# A nanobody against an archaeal glutaredoxin domain-containing protein

Target, an archaeal glutaredoxin domain-containing protein (possibly one domain of it): MDIRVYTTGVCPNCKQLKQALEKQNKTYQEVNMTTAEALTELNMNGVFTLSAPVLQIRNKFYTHDKLFRDNNLDINSLNNILSQEESA

Starting nanobody: QVQLVESGGGLVQPGGSLRLSCAASGFTFSDYTMTWVRQAPGKGPEWIAVIKPDGSIGRTDSTKGRFTISRDNAKNTLYLQMTSLKPEDTALYYCAKPSESGDDPHGWYRGPGTQVTVSS

Computed backbone of the complex, before any changes:
């Protein structure tokens, strides 16, 4: 499963997502969201947000509002997303 | 304390130009990638342009090269030069910087913005 996590330098929400993926033994590529290349890629895929992190699984993107509630990772949402993409 | 204060917005006719400024304080401005973002009524935020510490830039294709980001590190100021303005450019424009200290859990600090209204 091709997973990318778009992050900024110091980002508590990004740390939560990365730690959750690591606890589930998921391999992911970390992408620095503050680069022109990353922002261009997100824009070209119709993804725009000023909130990190952004989770990409294959061609699907999940923004902060799909993953977090009140700046806490919604582990149930993450688990549902991971289950759906593994079945696809 | 990180502070970003935008200015230069206003009412302009279609085809007009504006130069937005973002005054930065509370951090070492020259060390950071900076970005301009806009948010039109009823829409989500849209990234416009980014500039790295070394001066290299990236721009969204949606503005078709009409907007140019620049910075003056000696003045701690970020700029957005907008030309050939269209009604669809009407939005609140604000600058943002990446969080360094974890003070913002979203990973970005942003200013309150400056309103740009393009109307005849």

The nanobody's framework lies against target Leu39, Thr40 and Asn43 in a helix and Phe48 to Leu50 in a loop. CDR2 meets target Ala36, while CDR3 reaches target Thr8, Asn13, Thr34, Leu50 to Ala52, His64 and Asn71. Numbering is sequential along each chain, without an antibody scheme.

All structures and effects on binding described here are computed rather than measured.

## CDR2 and CDR3

Q: Binder Gly58 in CDR2 grazes target Ala36, while Pro105 in CDR3 rests on target Asn71 and hydrogen-bonds through its backbone to Asn13. What do Gly58Val and Pro105Asn do together?

A: The candidate ranks worse than the start, which remains the running best. It has no reliable pose to show which change is responsible.

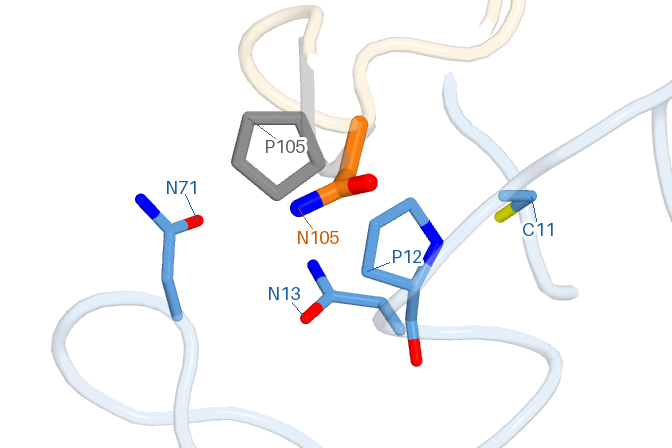
Pro105Asn near target Asn13 and Asn71, with the old side chain gray, the new one orange and target residues blue. The close-ups each come from a single predicted structure, whose polar contacts are dashed; the text follows the consensus of the predictions, so the two can differ.

Q: Binder Pro98 sits against target Thr34, and Pro105 against target Asn13 and Asn71. How does Pro98Leu with Pro105Gly fare?

A: Predicted affinity falls, and the placement is uncertain. Losing both prolines may loosen CDR3.

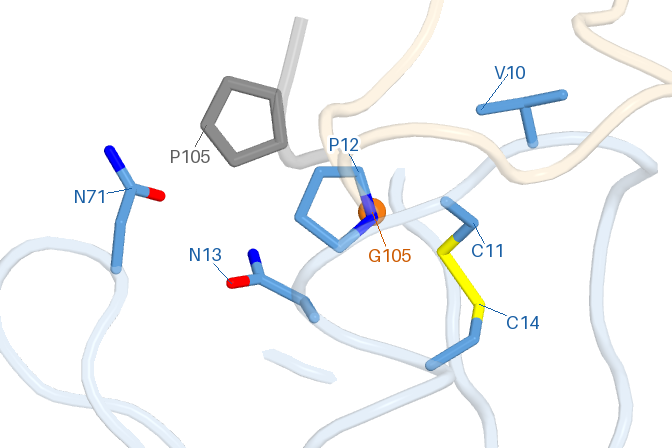
Pro105Gly, laid onto the earlier pose, near target Asn13 and Asn71.

Q: What about Gly58Leu alone, at the glycine bordering target Ala36?

A: Computed binding goes down, with no dependable pose. Valine also appears here in a losing candidate, so the position may have little room for a side chain.

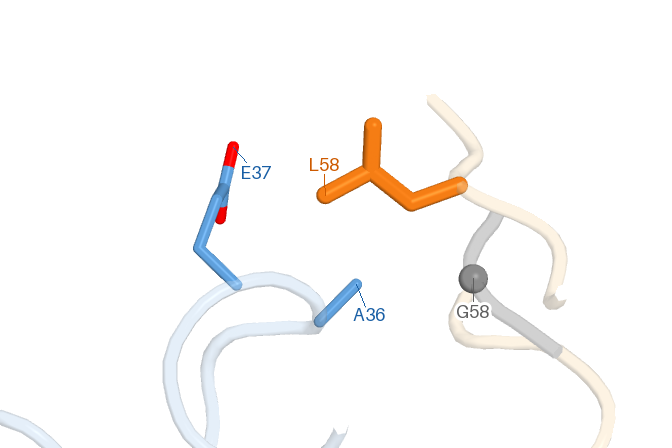
Gly58Leu beside target Ala36 and Glu37.

Q: Binder Trp108 lies against target Thr8, Thr34 and Leu50. What is the effect of Trp108Phe?

A: It is predicted to diminish binding. The new contacts are uncertain, but a smaller ring probably spans this patch less well.

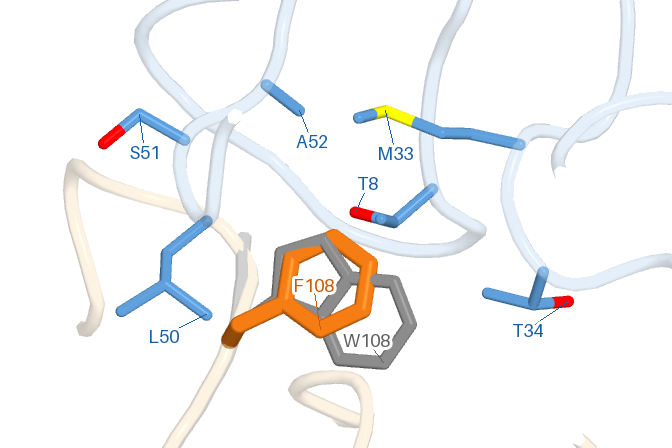
Trp108Phe among target Thr8, Thr34 and Leu50.

Q: Binder His106 touches target Ser51 and His64, hydrogen-bonds to that serine and pairs backbones with target Ala52. What follows from His106Asp?

A: Predicted affinity rises sharply, making this the running best. Aspartate keeps the Ser51 and Ala52 interactions but no longer leans on His64. Framework Trp47 gains a backbone hydrogen bond with target Phe48 and contact with Leu50. A short acidic side chain may suit this polar spot and let the framework settle closer.

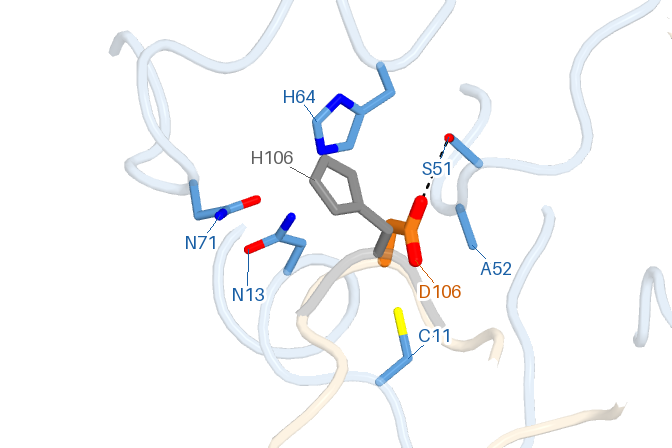
His106Asp with target Ser51, Ala52 and His64.

## Around target Val10 and Ala36

Q: Binder Lys52 in CDR2 brushes target Ala36 and Glu37, and Ser99 in CDR3 brushes target Val10. How does Lys52Phe with Ser99Thr rank?

A: Far worse than the running best. No trustworthy pose emerges, and the faint original contacts do not explain the loss.

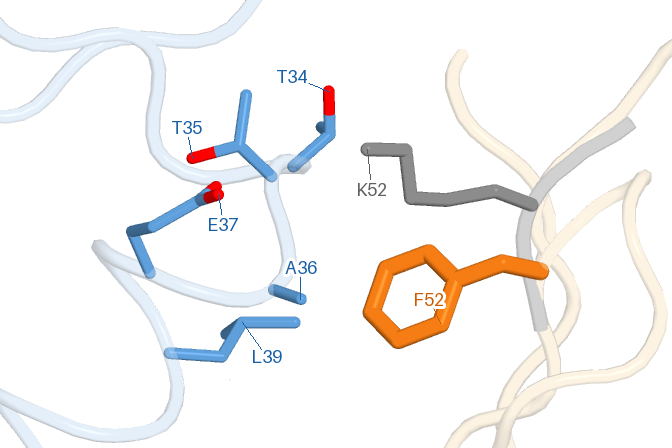
Lys52Phe near target Thr35, Ala36 and Glu37.

Q: Binder Gly107 now only skims target Thr8, Val10 and Cys11. What happens with Gly107Ile?

A: Computed binding goes down steeply. The nanobody adopts a different pose, with isoleucine against target Met33 and Leu50, suggesting that the earlier arrangement cannot house it.

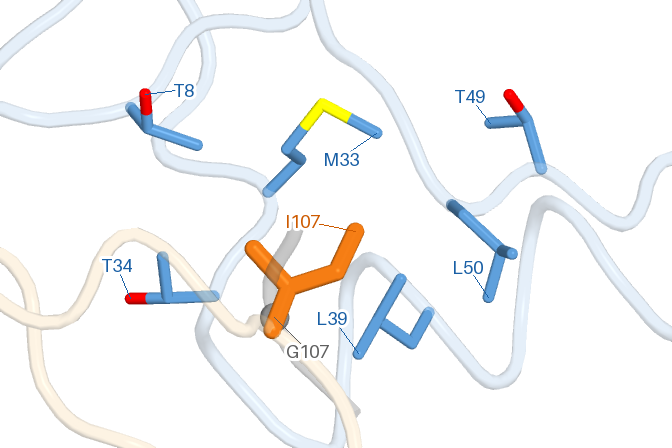
Gly107Ile near target Met33 and Leu50, with the old binder laid onto the new pose.

Q: Binder Ser101, like Gly107, lightly touches target Val10. What comes of combining Ser101Gly and Gly107Asn?

A: Predicted affinity falls a long way, leaving no clear pose. Crowding at binder position 107 is plausible, though either change could contribute.

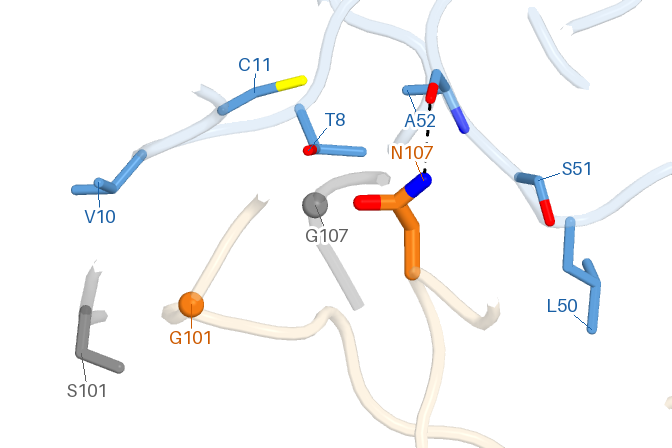
Gly107Asn and Ser101Gly near target Thr8, Val10 and Cys11.

Q: Binder Gly102 makes glancing contact with target Val10 and Pro12. How does Gly102Phe compare?

A: It ranks far worse and cannot be placed reliably. A bulky ring may fit poorly at this edge of the site.

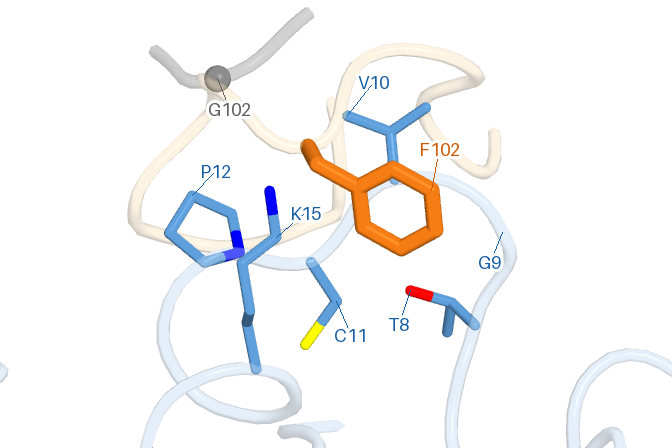
Gly102Phe, laid onto the earlier pose, near target Val10 and Pro12.

Q: Binder Lys52 borders target Ala36 and Glu37, and Gly102 borders target Val10 and Pro12. What do Lys52Phe and Gly102Glu do together?

A: Computed binding goes up, and both changes join the running best. Phenylalanine covers target Thr35, Ala36 and Leu39, while glutamate meets target Pro12. Binder Val37, Trp47 and Val50 lose their respective contacts with target Leu50, Leu39 and Ala36. The new packing may outweigh those losses, but neither change can be credited alone.

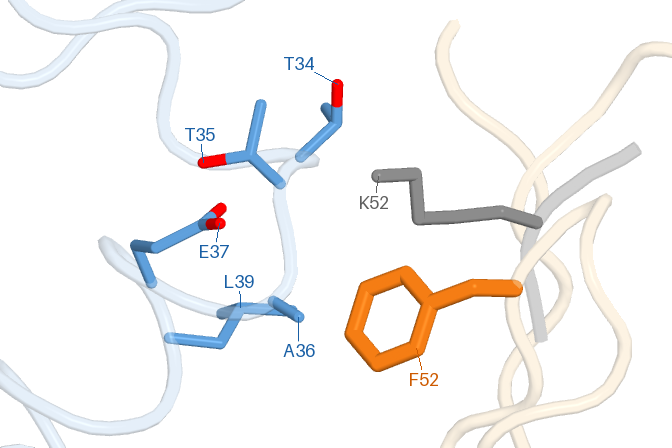
Lys52Phe with target Thr35, Ala36 and Leu39.

## The target's Ala36 helix and Ser51 loop

Q: Binder Phe52 covers target Thr35, Ala36 and Leu39, and Asp106 hydrogen-bonds to target Ser51 and Ala52. What results from Phe52Arg with Asp106Arg?

A: The pair is predicted to diminish binding greatly. Binder Arg52 finds no stable partner, while Arg106 keeps the hydrogen bonds and reaches target His64. Lost helix packing, or added bulk and positive charge, may outweigh new framework contacts with target Phe48 and Leu39.

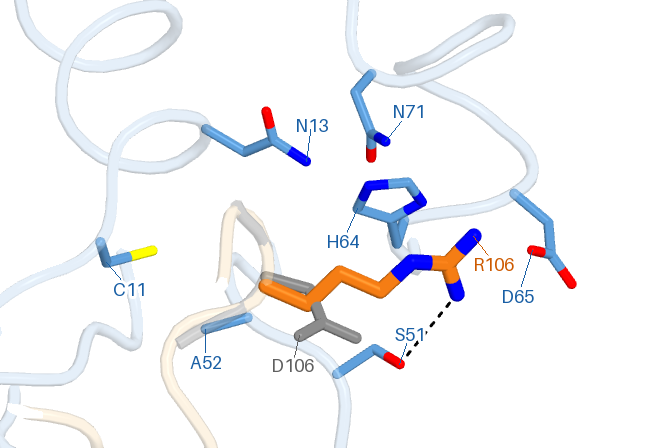
Asp106Arg with target Ser51, Ala52 and His64.

Q: At those same helix and loop contacts, how do Phe52Leu and Asp106Leu fare?

A: They rank far worse. Binder Leu52 touches only target Ala36. Leu106 keeps the backbone pairing and meets target His64, but loses the hydrogen bond to Ser51. Framework contacts shift, and binder Pro105 loses its backbone pairing with target Asn13. A greasy side chain may be a poor partner for the serine, though its effect is not isolated.

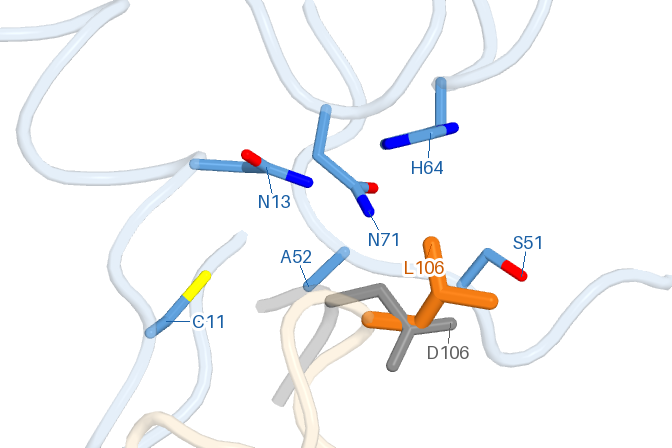
Asp106Leu with target Ser51, Ala52 and His64.

## Along CDR3

Q: Binder Pro105 engages target Asn13 and Asn71, and Asp106 engages target Ser51 and Ala52. What about Pro105Gly with Asp106Asn?

A: Predicted affinity falls sharply, and the pose is unresolved. Extra flexibility, the lost negative charge or both could be responsible.

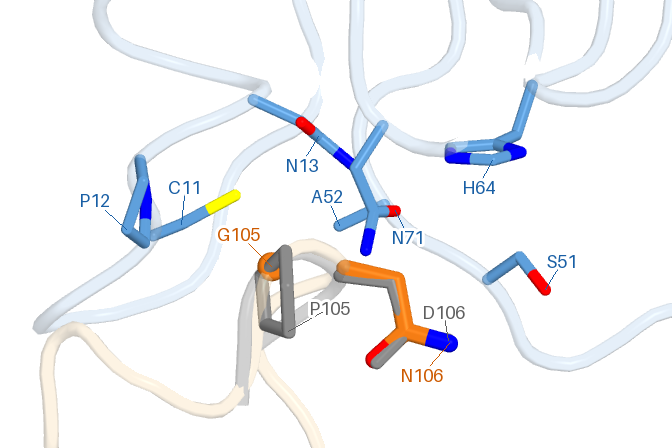
Asp106Asn and Pro105Gly near target Asn13, Ser51 and Asn71.

Q: Binder Asp104 grazes target Val10 and Pro12, next to where Pro105 meets target Asn13. How does Asp104Arg with Pro105Val rank?

A: Far worse, with no convincing placement. The charge reversal or the branched valine might disturb the loop.

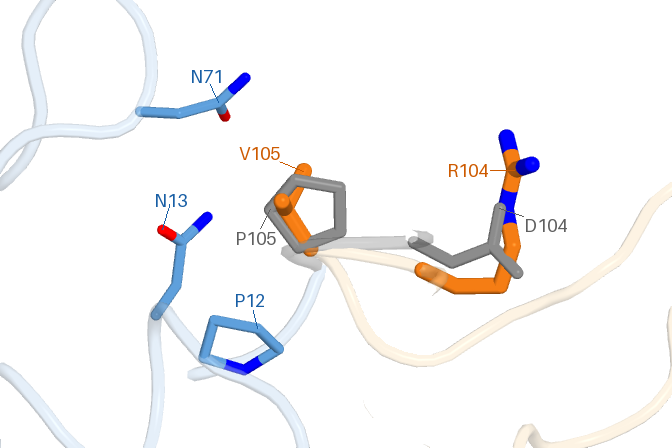
Pro105Val and Asp104Arg near target Pro12, Asn13 and Asn71.

Q: What does Gly107Leu do where glycine skims target Thr8, Val10 and Cys11?

A: Computed binding goes down heavily, without a reliable pose. Together with the isoleucine and asparagine candidates, this suggests a need for glycine's small size or backbone freedom.

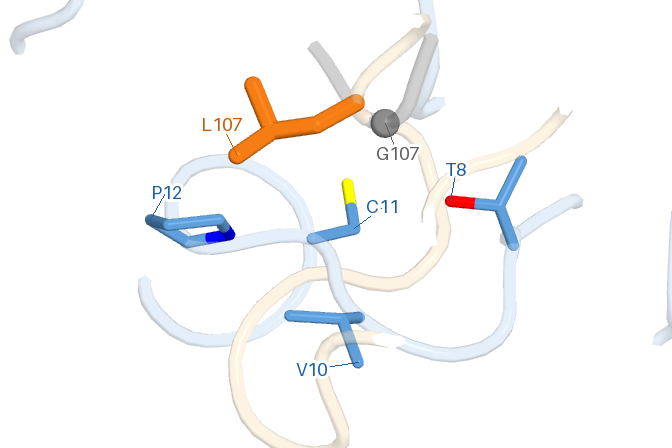
Gly107Leu, laid onto the earlier pose, near target Thr8, Val10 and Cys11.

Q: Binder Glu100 brushes target Val10, while Trp108 covers target Thr8, Thr34 and Leu50 and hydrogen-bonds to that leucine's backbone. What follows from Glu100Gln with Trp108Pro?

A: The candidate ranks far worse, and its contacts are uncertain. Proline offers neither tryptophan's broad surface nor its hydrogen-bond donor, a likely cost whatever the glutamine contributes.

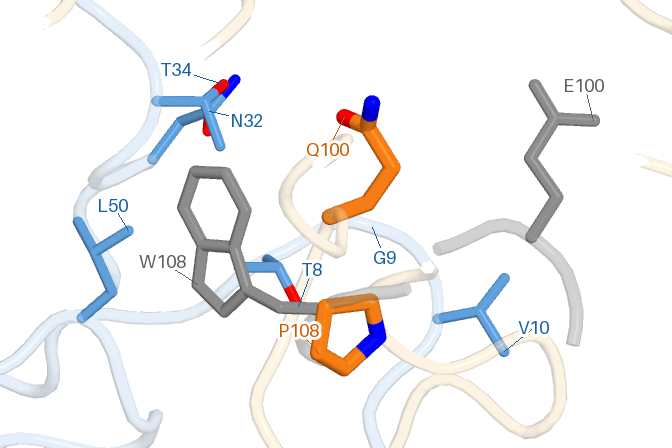
Trp108Pro and Glu100Gln, laid onto the earlier pose, near target Thr8, Val10, Thr34 and Leu50.

## Around target Ala36, Asn13 and Val10

Q: Binder Phe52 rests on target Thr35, Ala36 and Leu39, and Pro105 meets target Asn13 and Asn71. What do Phe52Asn and Pro105His do together?

A: They are predicted to boost binding greatly, and the candidate becomes the running best. Asparagine touches target Ala36 and hydrogen-bonds to its backbone and to Glu37. Histidine preserves proline's interactions. Binder Thr33, Val37 and Trp47 gain contact with target Thr34, Leu50 and Leu39, respectively. A compact polar residue may suit this end of the helix, but the gain belongs to the pair.

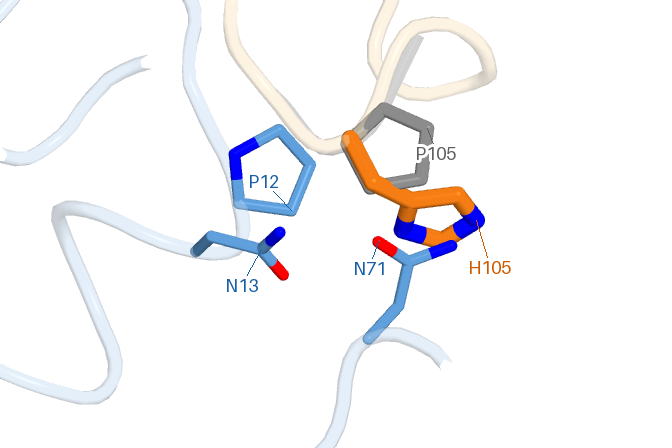
Pro105His with target Pro12, Asn13 and Asn71.

Q: Binder Ser99 scarcely reaches target Val10. What is the effect of Ser99Asp?

A: Predicted affinity falls steeply, so serine stays. There is no dependable pose to explain why. Threonine here also accompanies a large loss, hinting that serine helps shape CDR3.

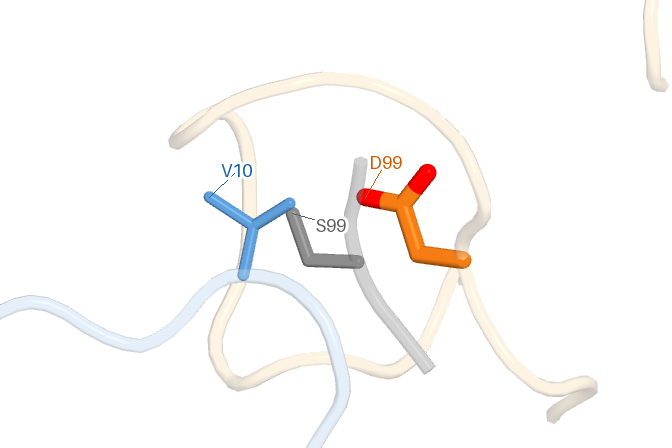
Ser99Asp beside target Val10.

## The whole interface

The best design overall carries Lys52Asn, Gly102Glu, Pro105His and His106Asp. It ranks far better than the start, and its interface is predicted with confidence.

Its sequence: QVQLVESGGGLVQPGGSLRLSCAASGFTFSDYTMTWVRQAPGKGPEWIAVINPDGSIGRTDSTKGRFTISRDNAKNTLYLQMTSLKPEDTALYYCAKPSESEDDHDGWYRGPGTQVTVSS

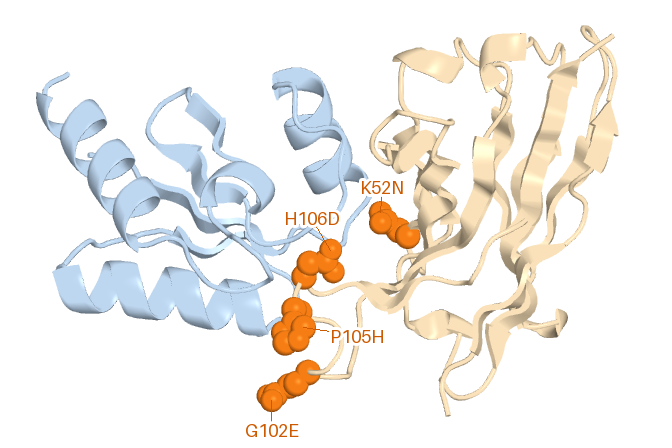
The final complex, with the target pale blue, the binder pale orange and side chains that differ from the start as orange spheres.

The predictions favor a short acidic side chain at binder position 106, facing target Ser51, with the backbone paired to target Ala52. His106Asp is the only gain traced to a single change. They also favor Trp108 across target Thr8, Thr34 and Leu50. Framework Trp47, never varied, provides broad contact from target Leu39 to Leu50.

Paired changes support a small hydrogen-bonding residue, asparagine, at binder position 52 by target Ala36 and Glu37. They likewise support binder Glu102 by target Pro12, and binder His105 by target Asn13 and Asn71.

In the binder, the predictions argue against enlarging Gly58 or Gly107, shrinking Trp108, replacing Ser99 or placing phenylalanine at 102, and less directly against arginine or leucine at 52 and 106. Light contact with this target does not mean that a position is free to change.